# Side-chain replacements in an antibody Fv against a MIP18 family-like protein

The target is a MIP18 family-like domain-containing protein from Candidatus Magasanikbacteria.

Target sequence: MIARDTIIAEFKTIFDPEINLDIWTMGLIYEINIKNENEIHILMTYTTPMCPFGAQIKQQVAEKLTDLNFKKIDIEITFNPPWKPSDDLRIMLGI

Starting Fv, with each chain numbered sequentially: VH: QVQLQQSGPELVRPGASVKMSCKASGYDFTKYEMHWVKQRPGQALEWIGMILPGEGVSTLNQKFRGKATLNVDKSSNTAYMQLSSLTSEDSAVYYCARLDSSKAYWGQGTTLTVSS VL: DIQMTQSPASLSASVGETVTITCRASENIINFLTWYQQKQGKSPQLLVYNAANLAEGVPSRFSGSGSGTQFSLKINSLQPEDFGGYFCQHTLFEPITFGGGTKLEVK

A model of the two together, with the target as the first chain:
Amino acid sequence: MIARDTIIAEFKTIFDPEINLDIWTMGLIYEINIKNENEIHILMTYTTPMCPFGAQIKQQVAEKLTDLNFKKIDIEITFNPPWKPSDDLRIMLGI
Amino acid sequence: QVQLQQSGPELVRPGASVKMSCKASGYDFTKYEMHWVKQRPGQALEWIGMILPGEGVSTLNQKFRGKATLNVDKSSNTAYMQLSSLTSEDSAVYYCARLDSSKAYWGQGTTLTVSS
Amino acid sequence: DIQMTQSPASLSASVGETVTITCRASENIINFLTWYQQKQGKSPQLLVYNAANLAEGVPSRFSGSGSGTQFSLKINSLQPEDFGGYFCQHTLFEPITFGGGTKLEVK
């Protein structure tokens, strides 16, 4: 069973090109649900301003999980709650 | 080349519902958000919400929850917005828009008149 | 919600003058600020994105500046086609909100 931290490390390599930060640090990943050695569910969101970056980010998440040998990958997009920058992220971005 | 063609003007009675359309062409409809915006005469624009056509997932400004519903038909590259329980406050021009960071494409607008 | 306060609401000027329109955000939006032009009865047209970048095809007499909570749109040497409506929009996170607009009229 792949460790949760290994999955997080992969997500830290995927960047939002507008903000130029990785999707984990930005807080775009809401849940990581490892069902078994072959199956994973990800709950994630997108920010604004949008596009084409959302679809690219979702594709990169899928590719990273495929490289970790998951066979059934379910990536669910939600806006509940809507994304807002965390307090830590606001400090990092100077906002 | 990118075009958003909206449905024609609507004249409706209070309490009714209306569904307007926005047909996209010149780009991959499933790769970009579709936004909806309200503009009353002489007033600021209001963001209604947006939908991800590829996912079918939408989000609404809290002000428009219970008022607006967003849908898409991927086979016709068309976004839809339904407004319910219409009042005179809903009389406005409604725009669909694709809003990238460096580009913006707006439909021509759909005028809705709610009149008794 | 982030409130966008735009001023002035209306402005009269002559061809050849330089004008400045301002937009204030109720909280820090970094540089995620967009300017639009809107002629009466027409859909908005993008002028400036990310506070200071001119959109494709926009004349160099337009310029945007600012960051954080204070932003400006400057139009040097007004031309007849520049009269109309202008408004700002933030693009940081939802809900997206717009400034109240500025009507630029010929004196």

All structures and effects on binding described here are computational predictions, not measurements.

## Light-chain CDR3 beside target Thr48 and Pro49

The first design makes the light-chain replacement T91I, at a threonine that rests against target Pro49. Predicted binding is greatly reduced relative to the starting Fv, which remains the parent. The complex cannot be modelled reliably, but the result suggests little room here for a larger, wholly nonpolar side chain.

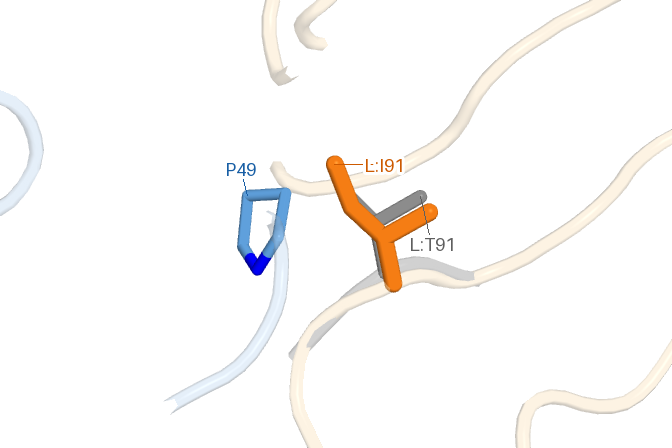
Light-chain T91I near target Pro49, overlaid on the parent's pose, with the old side chain gray, the new one orange and the target blue. Here and below, any dashes link polar atoms that lie close in one sampled model; only those that persist from model to model count as bonds in the text.

Light-chain Leu92, whose backbone hydrogen-bonds to target Thr48, is the site of L92Y. This too leaves predicted binding sharply reduced, with no dependable binding geometry. A side-chain replacement need not break a backbone bond, so tyrosine's bulk or its hydroxyl may be disturbing the loop's fit.

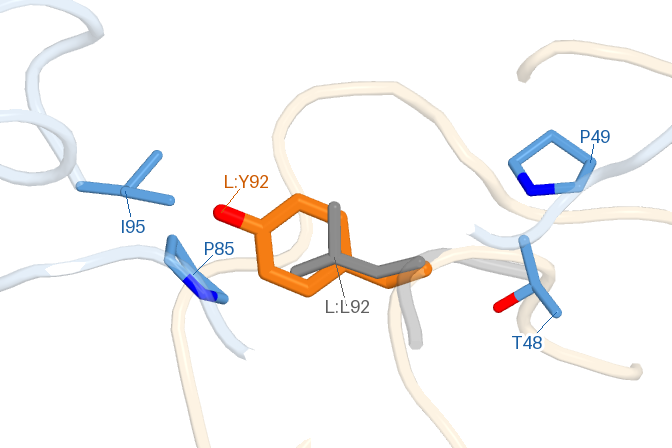
Light-chain L92Y overlaid on the parent's pose, with target Thr48, Pro49, Pro85 and Ile95.

## The heavy-chain loops and their light-chain neighbours

Heavy-chain K31F replaces a CDR1 lysine that only grazes target Pro52 and Ala55. Predicted binding is essentially unchanged, and the parent stays. The phenylalanine merely brushes Pro52, so the position seems too peripheral for either charge or aromatic surface to matter much.

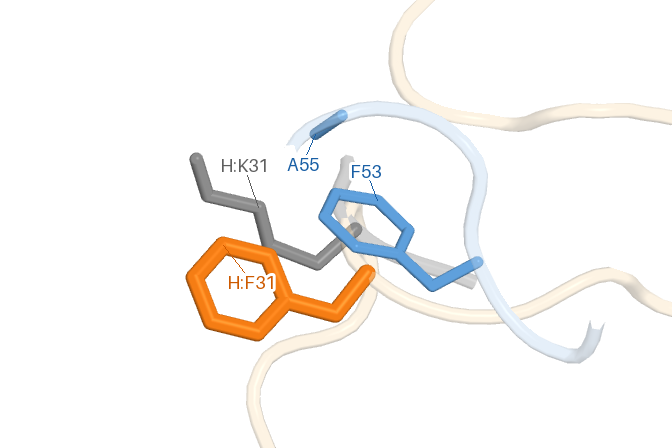
Heavy-chain K31F with target Phe53 and Ala55.

The next design combines heavy-chain S58T and S101Y with light-chain I30L. In the parent, Ser58 skims target Phe79, Ser101 lies against target Glu18 and hydrogen-bonds to it, and Ile30 touches target Leu93. The combination is dropped, as predicted binding is greatly reduced. No reliable pose emerges. Tyrosine could be too long to reproduce serine's bond to Glu18, although the other replacements may share the responsibility.

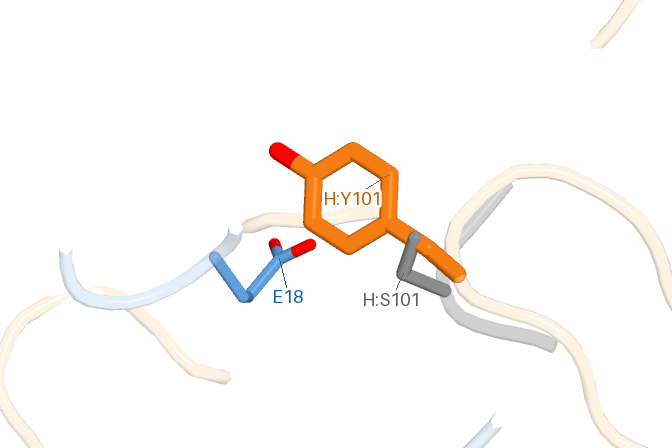
Heavy-chain S101Y overlaid on the parent's pose, with target Glu18.

Heavy-chain S101T is then joined to light-chain F93Y and I96L. Ser101 supplies the bond to target Glu18, Phe93 lies along target Trp83, Lys84 and Pro85, and Ile96 has no lasting contact. Predicted binding is improved, and this design becomes the parent. Thr101 and Tyr93 preserve their predecessors' contacts, while Leu96 reaches target Thr48 and Pro49. Heavy-chain Glu33 also gains a hydrogen bond to the backbone of target Met50. The added packing is a plausible cause, but this comparison cannot separate the replacements.

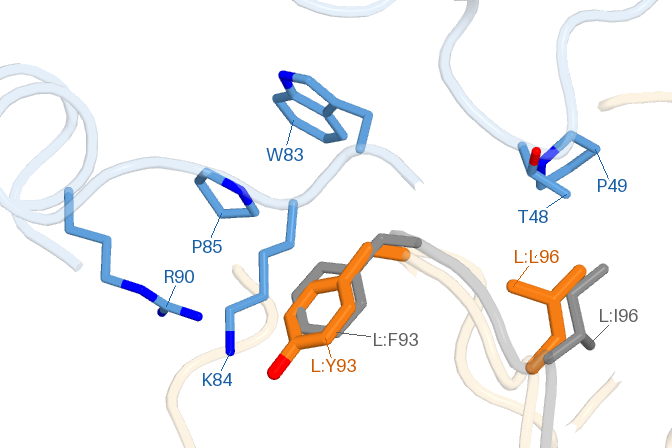
Light-chain F93Y and I96L with target Thr48, Pro49, Trp83, Lys84, Pro85 and Arg90.

Heavy-chain E33M acts on that same CDR1 glutamate, which sits against target Pro49 and Met50 as well as making the backbone bond. The replacement improves predicted binding and is carried forward. Met33 meets target Cys51 and Phe79, and light-chain Phe32 settles against Pro49. Meanwhile heavy-chain Met50 loses target Thr48 and Phe79, and heavy-chain Leu52 loses Phe79. A flexible, uncharged side chain probably suits this largely nonpolar patch better than a carboxylate, which is costly to strip of water even when it makes a hydrogen bond.

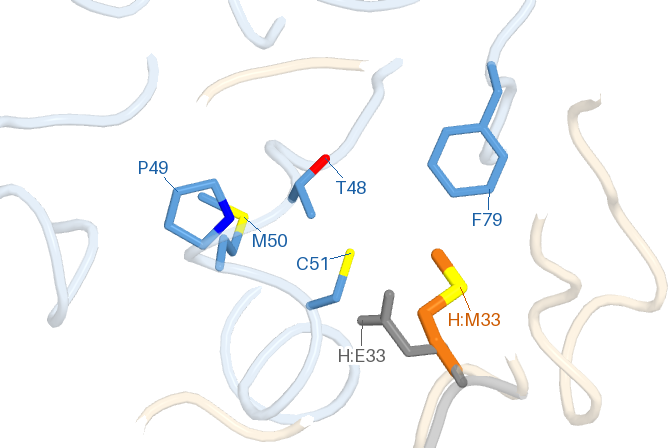
Heavy-chain E33M with target Thr48, Pro49, Met50, Cys51 and Phe79.

## The light-chain loops around target Trp83 and Ile95

Light-chain I30R changes a CDR1 isoleucine that now contacts target Ile95. Predicted binding is strongly reduced, so Ile30 stays. Arginine still reaches Ile95, but light-chain Phe32 leaves target Pro49, while heavy-chain Met33, Met50 and Val57 gain contacts with target Tyr46, Phe79 and Ile77, respectively. The contacts alone do not explain the loss; a positive charge may be unwelcome beside the target's hydrophobic C terminus.

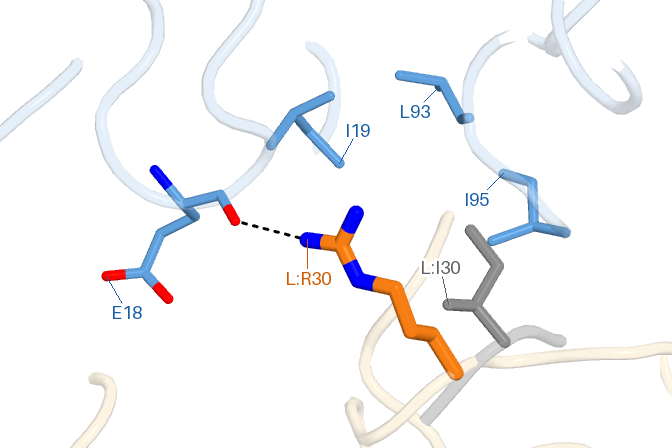
Light-chain I30R with target Glu18, Ile19, Leu93 and Ile95.

Light-chain I30R returns alongside light-chain N31K and heavy-chain M33Y. The parent's Ile30 touches target Ile95, Asn31 has no consistent partner, and Met33 contacts target Cys51 and Phe79. Again predicted binding is greatly reduced, this time without a trustworthy pose. Since I30R causes a large loss by itself, little can be inferred about the other two replacements.

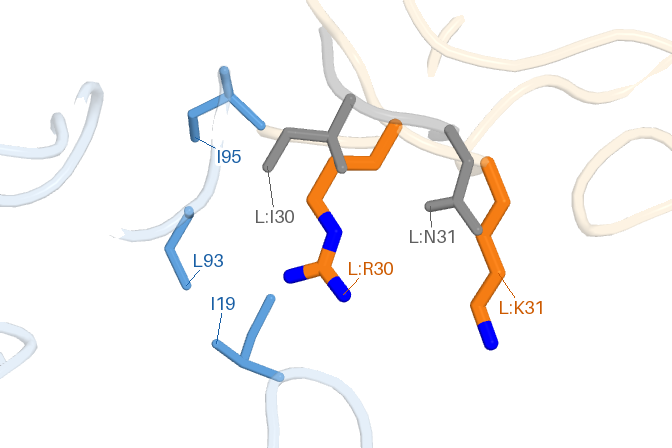
Light-chain I30R and N31K with target Ile19, Leu93 and Ile95.

A further design pairs light-chain T91S and L92F. In the parent, both residues make only glancing contact with target Thr48 and Pro49, and Leu92 also grazes Trp83. Predicted binding is improved, making this the new parent. Ser91 remains marginal, whereas Phe92 fits against target Trp83, Pro85 and Ile95, and heavy-chain Met50 regains target Phe79. The ring plausibly fills a hydrophobic patch, though the smaller Ser91 may help to accommodate it. The earlier loss with tyrosine at position 92 could reflect either its hydroxyl or its different neighbours in the starting Fv.

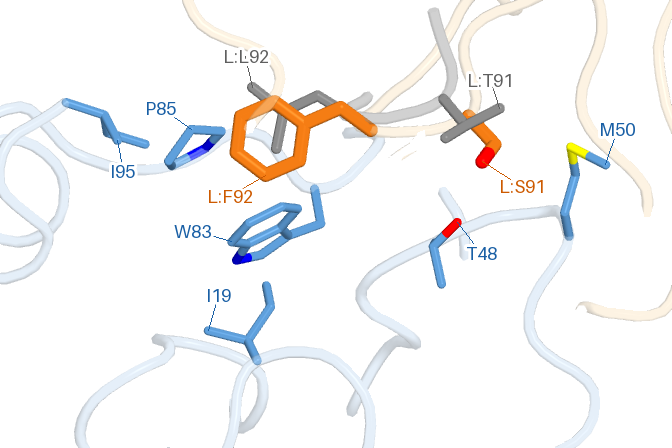
Light-chain L92F and T91S with target Ile19, Thr48, Met50, Trp83, Pro85 and Ile95.

Farther along the loop, light-chain E94L replaces a glutamate lying against target Pro82. With predicted binding about unchanged, the parent is retained. Leucine keeps Pro82 and adds target Thr48, which suggests that the charge is dispensable and the extra packing of little value.

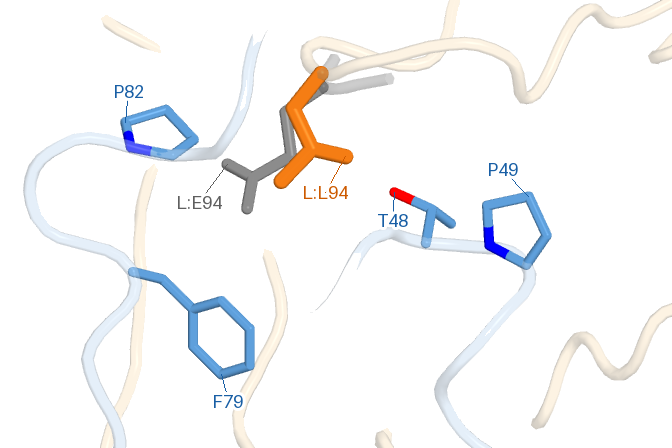
Light-chain E94L with target Thr48, Pro49, Phe79 and Pro82.

Heavy-chain D100I and light-chain S91D alter residues at the margin of contact: Asp100 brushes target Pro52, and Ser91 brushes target Thr48 and Pro49. Together they leave predicted binding greatly reduced and are set aside. The Fv shifts, neither new residue holds a contact, and light-chain Phe92 loses target Trp83. A charge at position 91 may be poorly accommodated, or Asp100 may support the shape of heavy-chain CDR3; the design does not distinguish these possibilities.

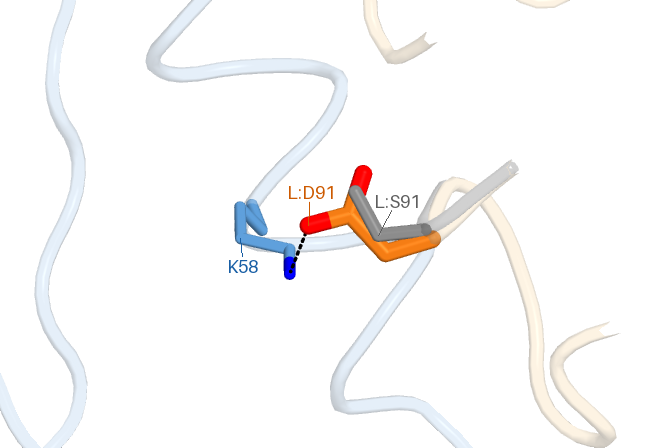
Light-chain S91D, with the parent overlaid on the new pose and target Lys58 drawn.

Heavy-chain T59R comes next, together with light-chain N28R and Q89W. Thr59 rests on target Phe79 and Asn28 on target Ile95, while Gln89 makes no persistent contact. Predicted binding is much reduced, and none is kept. Yet Arg59 retains Phe79 and adds target Pro82, and Arg28 retains Ile95 and hydrogen-bonds to the backbone of target Gly94. These contacts do not account for the outcome. Trp89, which has no steady target partner, might crowd the junction of the two variable domains, or the added charges might be unfavorable.

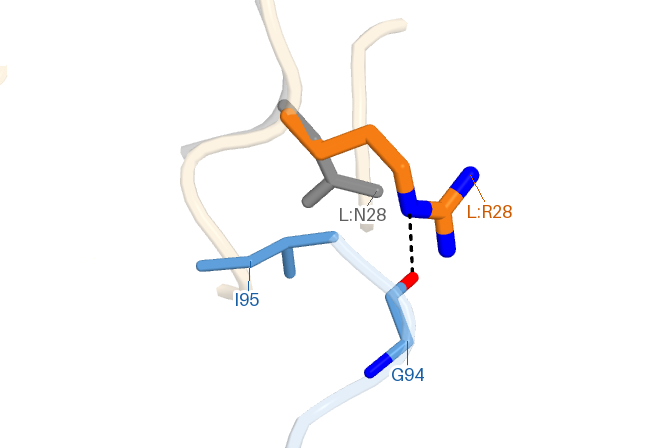
Light-chain N28R with target Gly94 and Ile95.

## The CDR3 loops and the contacts with target Glu18 and Arg90

Heavy-chain L99Y enlarges a CDR3 residue that has no stable contact with the target. Predicted binding is practically unchanged, so leucine remains. Tyrosine does reach target Met50, but the contact apparently gains no more than it costs to accommodate the ring.

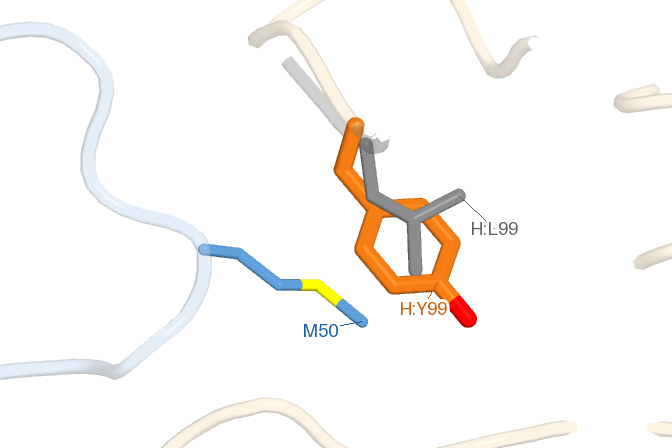
Heavy-chain L99Y with target Met50.

Light-chain Y93F restores the original residue where tyrosine lies along target Trp83, Lys84 and Pro85. It leaves predicted binding unchanged, and the parent keeps tyrosine. Phenylalanine covers the same stretch. Elsewhere, heavy-chain Thr101 forms a backbone-to-backbone hydrogen bond with target Met50, and light-chain Phe32 meets target Thr48. The hydroxyl seems unnecessary, so the earlier gain more probably came from heavy-chain S101T, light-chain I96L or both.

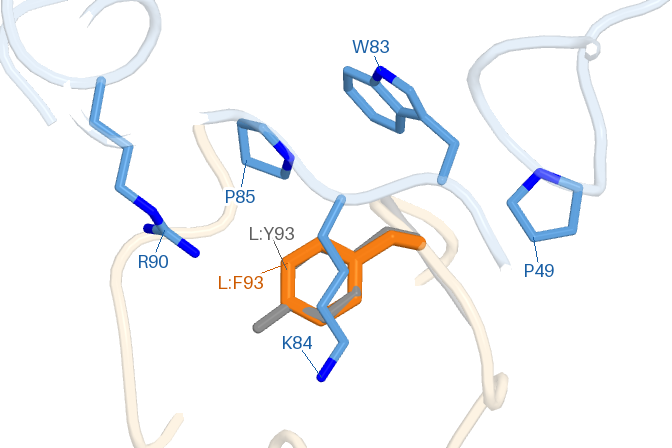
Light-chain Y93F with target Pro49, Trp83, Lys84, Pro85 and Arg90.

Another design brings heavy-chain T101I together with light-chain F32W and E94G. In the parent, Thr101 hydrogen-bonds to target Glu18, Phe32 lies against target Glu18 and Ile19, and Glu94 contacts target Pro82. Predicted binding is reduced, and the parent stands. Ile101 touches Glu18 but has no hydroxyl to offer it, Trp32 keeps the same partners, and Gly94 gives up Pro82 and only skims target Trp83. Light-chain Tyr93 gains a hydrogen bond to target Arg90. The lost bond to Glu18 is a reasonable explanation, as are the missing side chain and added flexibility at position 94.

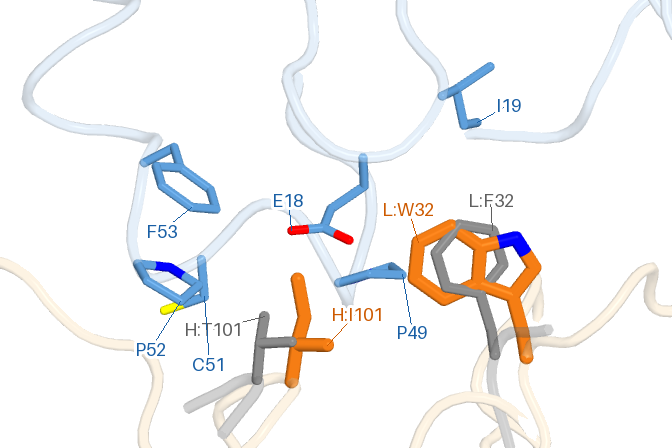
Heavy-chain T101I and light-chain F32W with target Glu18, Ile19, Pro49, Cys51, Pro52 and Phe53.

Light-chain E27D shortens the CDR1 side chain that forms a salt bridge with target Arg90. Predicted binding is unchanged, and the glutamate is retained. Aspartate makes the same bridge, presumably because the long, flexible arginine can meet either acid.

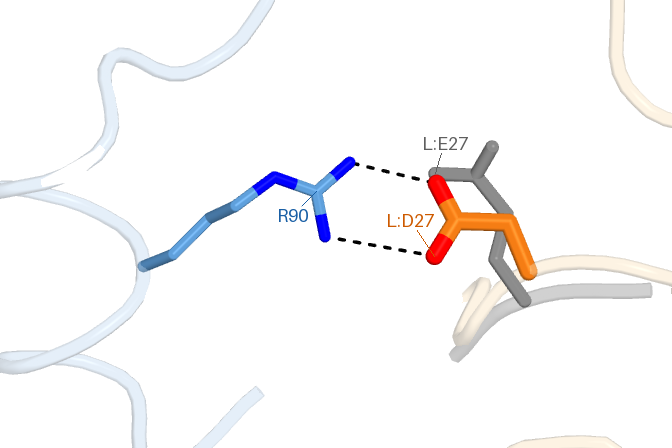
Light-chain E27D with target Arg90.

## What the target wants from a binder

The best design carries heavy-chain E33M and S101T with light-chain T91S, L92F, F93Y and I96L. Its predicted binding is greatly improved over the starting Fv, and its interface is modelled with confidence.

Final sequence: VH: QVQLQQSGPELVRPGASVKMSCKASGYDFTKYMMHWVKQRPGQALEWIGMILPGEGVSTLNQKFRGKATLNVDKSSNTAYMQLSSLTSEDSAVYYCARLDTSKAYWGQGTTLTVSS VL: DIQMTQSPASLSASVGETVTITCRASENIINFLTWYQQKQGKSPQLLVYNAANLAEGVPSRFSGSGSGTQFSLKINSLQPEDFGGYFCQHSFYEPLTFGGGTKLEVK

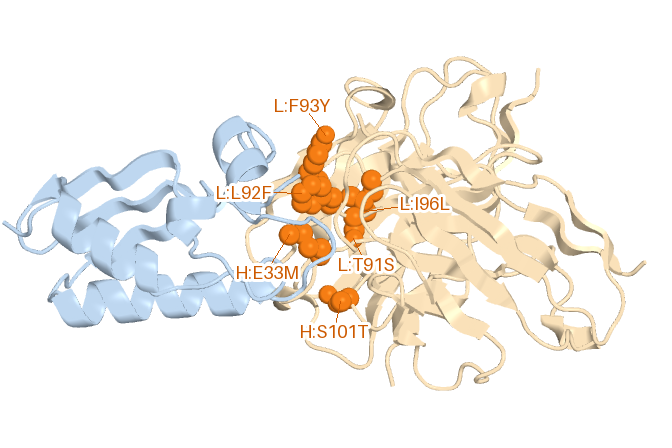
The whole final complex, with the target pale blue, the Fv pale orange and the side chains that differ from the start as orange spheres.

The predictions favor a largely nonpolar interface with a few well-placed polar partners. Target Phe79 is covered by heavy-chain Met33, Met50, Val57 and Thr59, and methionine is preferred to glutamate at position 33. The surface around target Trp83 and Pro85 suits aromatic rings: phenylalanine at light-chain 92, alongside a small serine at 91, and either phenylalanine or tyrosine at 93. Target Ile95 is met by light-chain Asn28, Ile30 and Phe92, and target Glu18 and Ile19 by light-chain Phe32. Leucine at light-chain 96 belongs to a favorable combination, while glutamate and leucine serve equally at light-chain 94, against target Pro82.

Among the polar contacts, the predictions favor a small hydroxyl-bearing residue at heavy-chain 101 for target Glu18 and accept either acid at light-chain 27 for target Arg90. Heavy-chain Glu55 pairs with target Lys58 and touches Ile77, although no replacement tests its importance.

The clearest replacements to avoid are arginine at light-chain 30 and, at least in the starting context, isoleucine at light-chain 91 and tyrosine at 92. Those seen only in unfavorable combinations, such as aspartate at light-chain 91 or tyrosine and isoleucine at heavy-chain 101, warrant caution but are not individually ruled out. Added aromatic bulk at heavy-chain 31 or 99 brings no predicted benefit.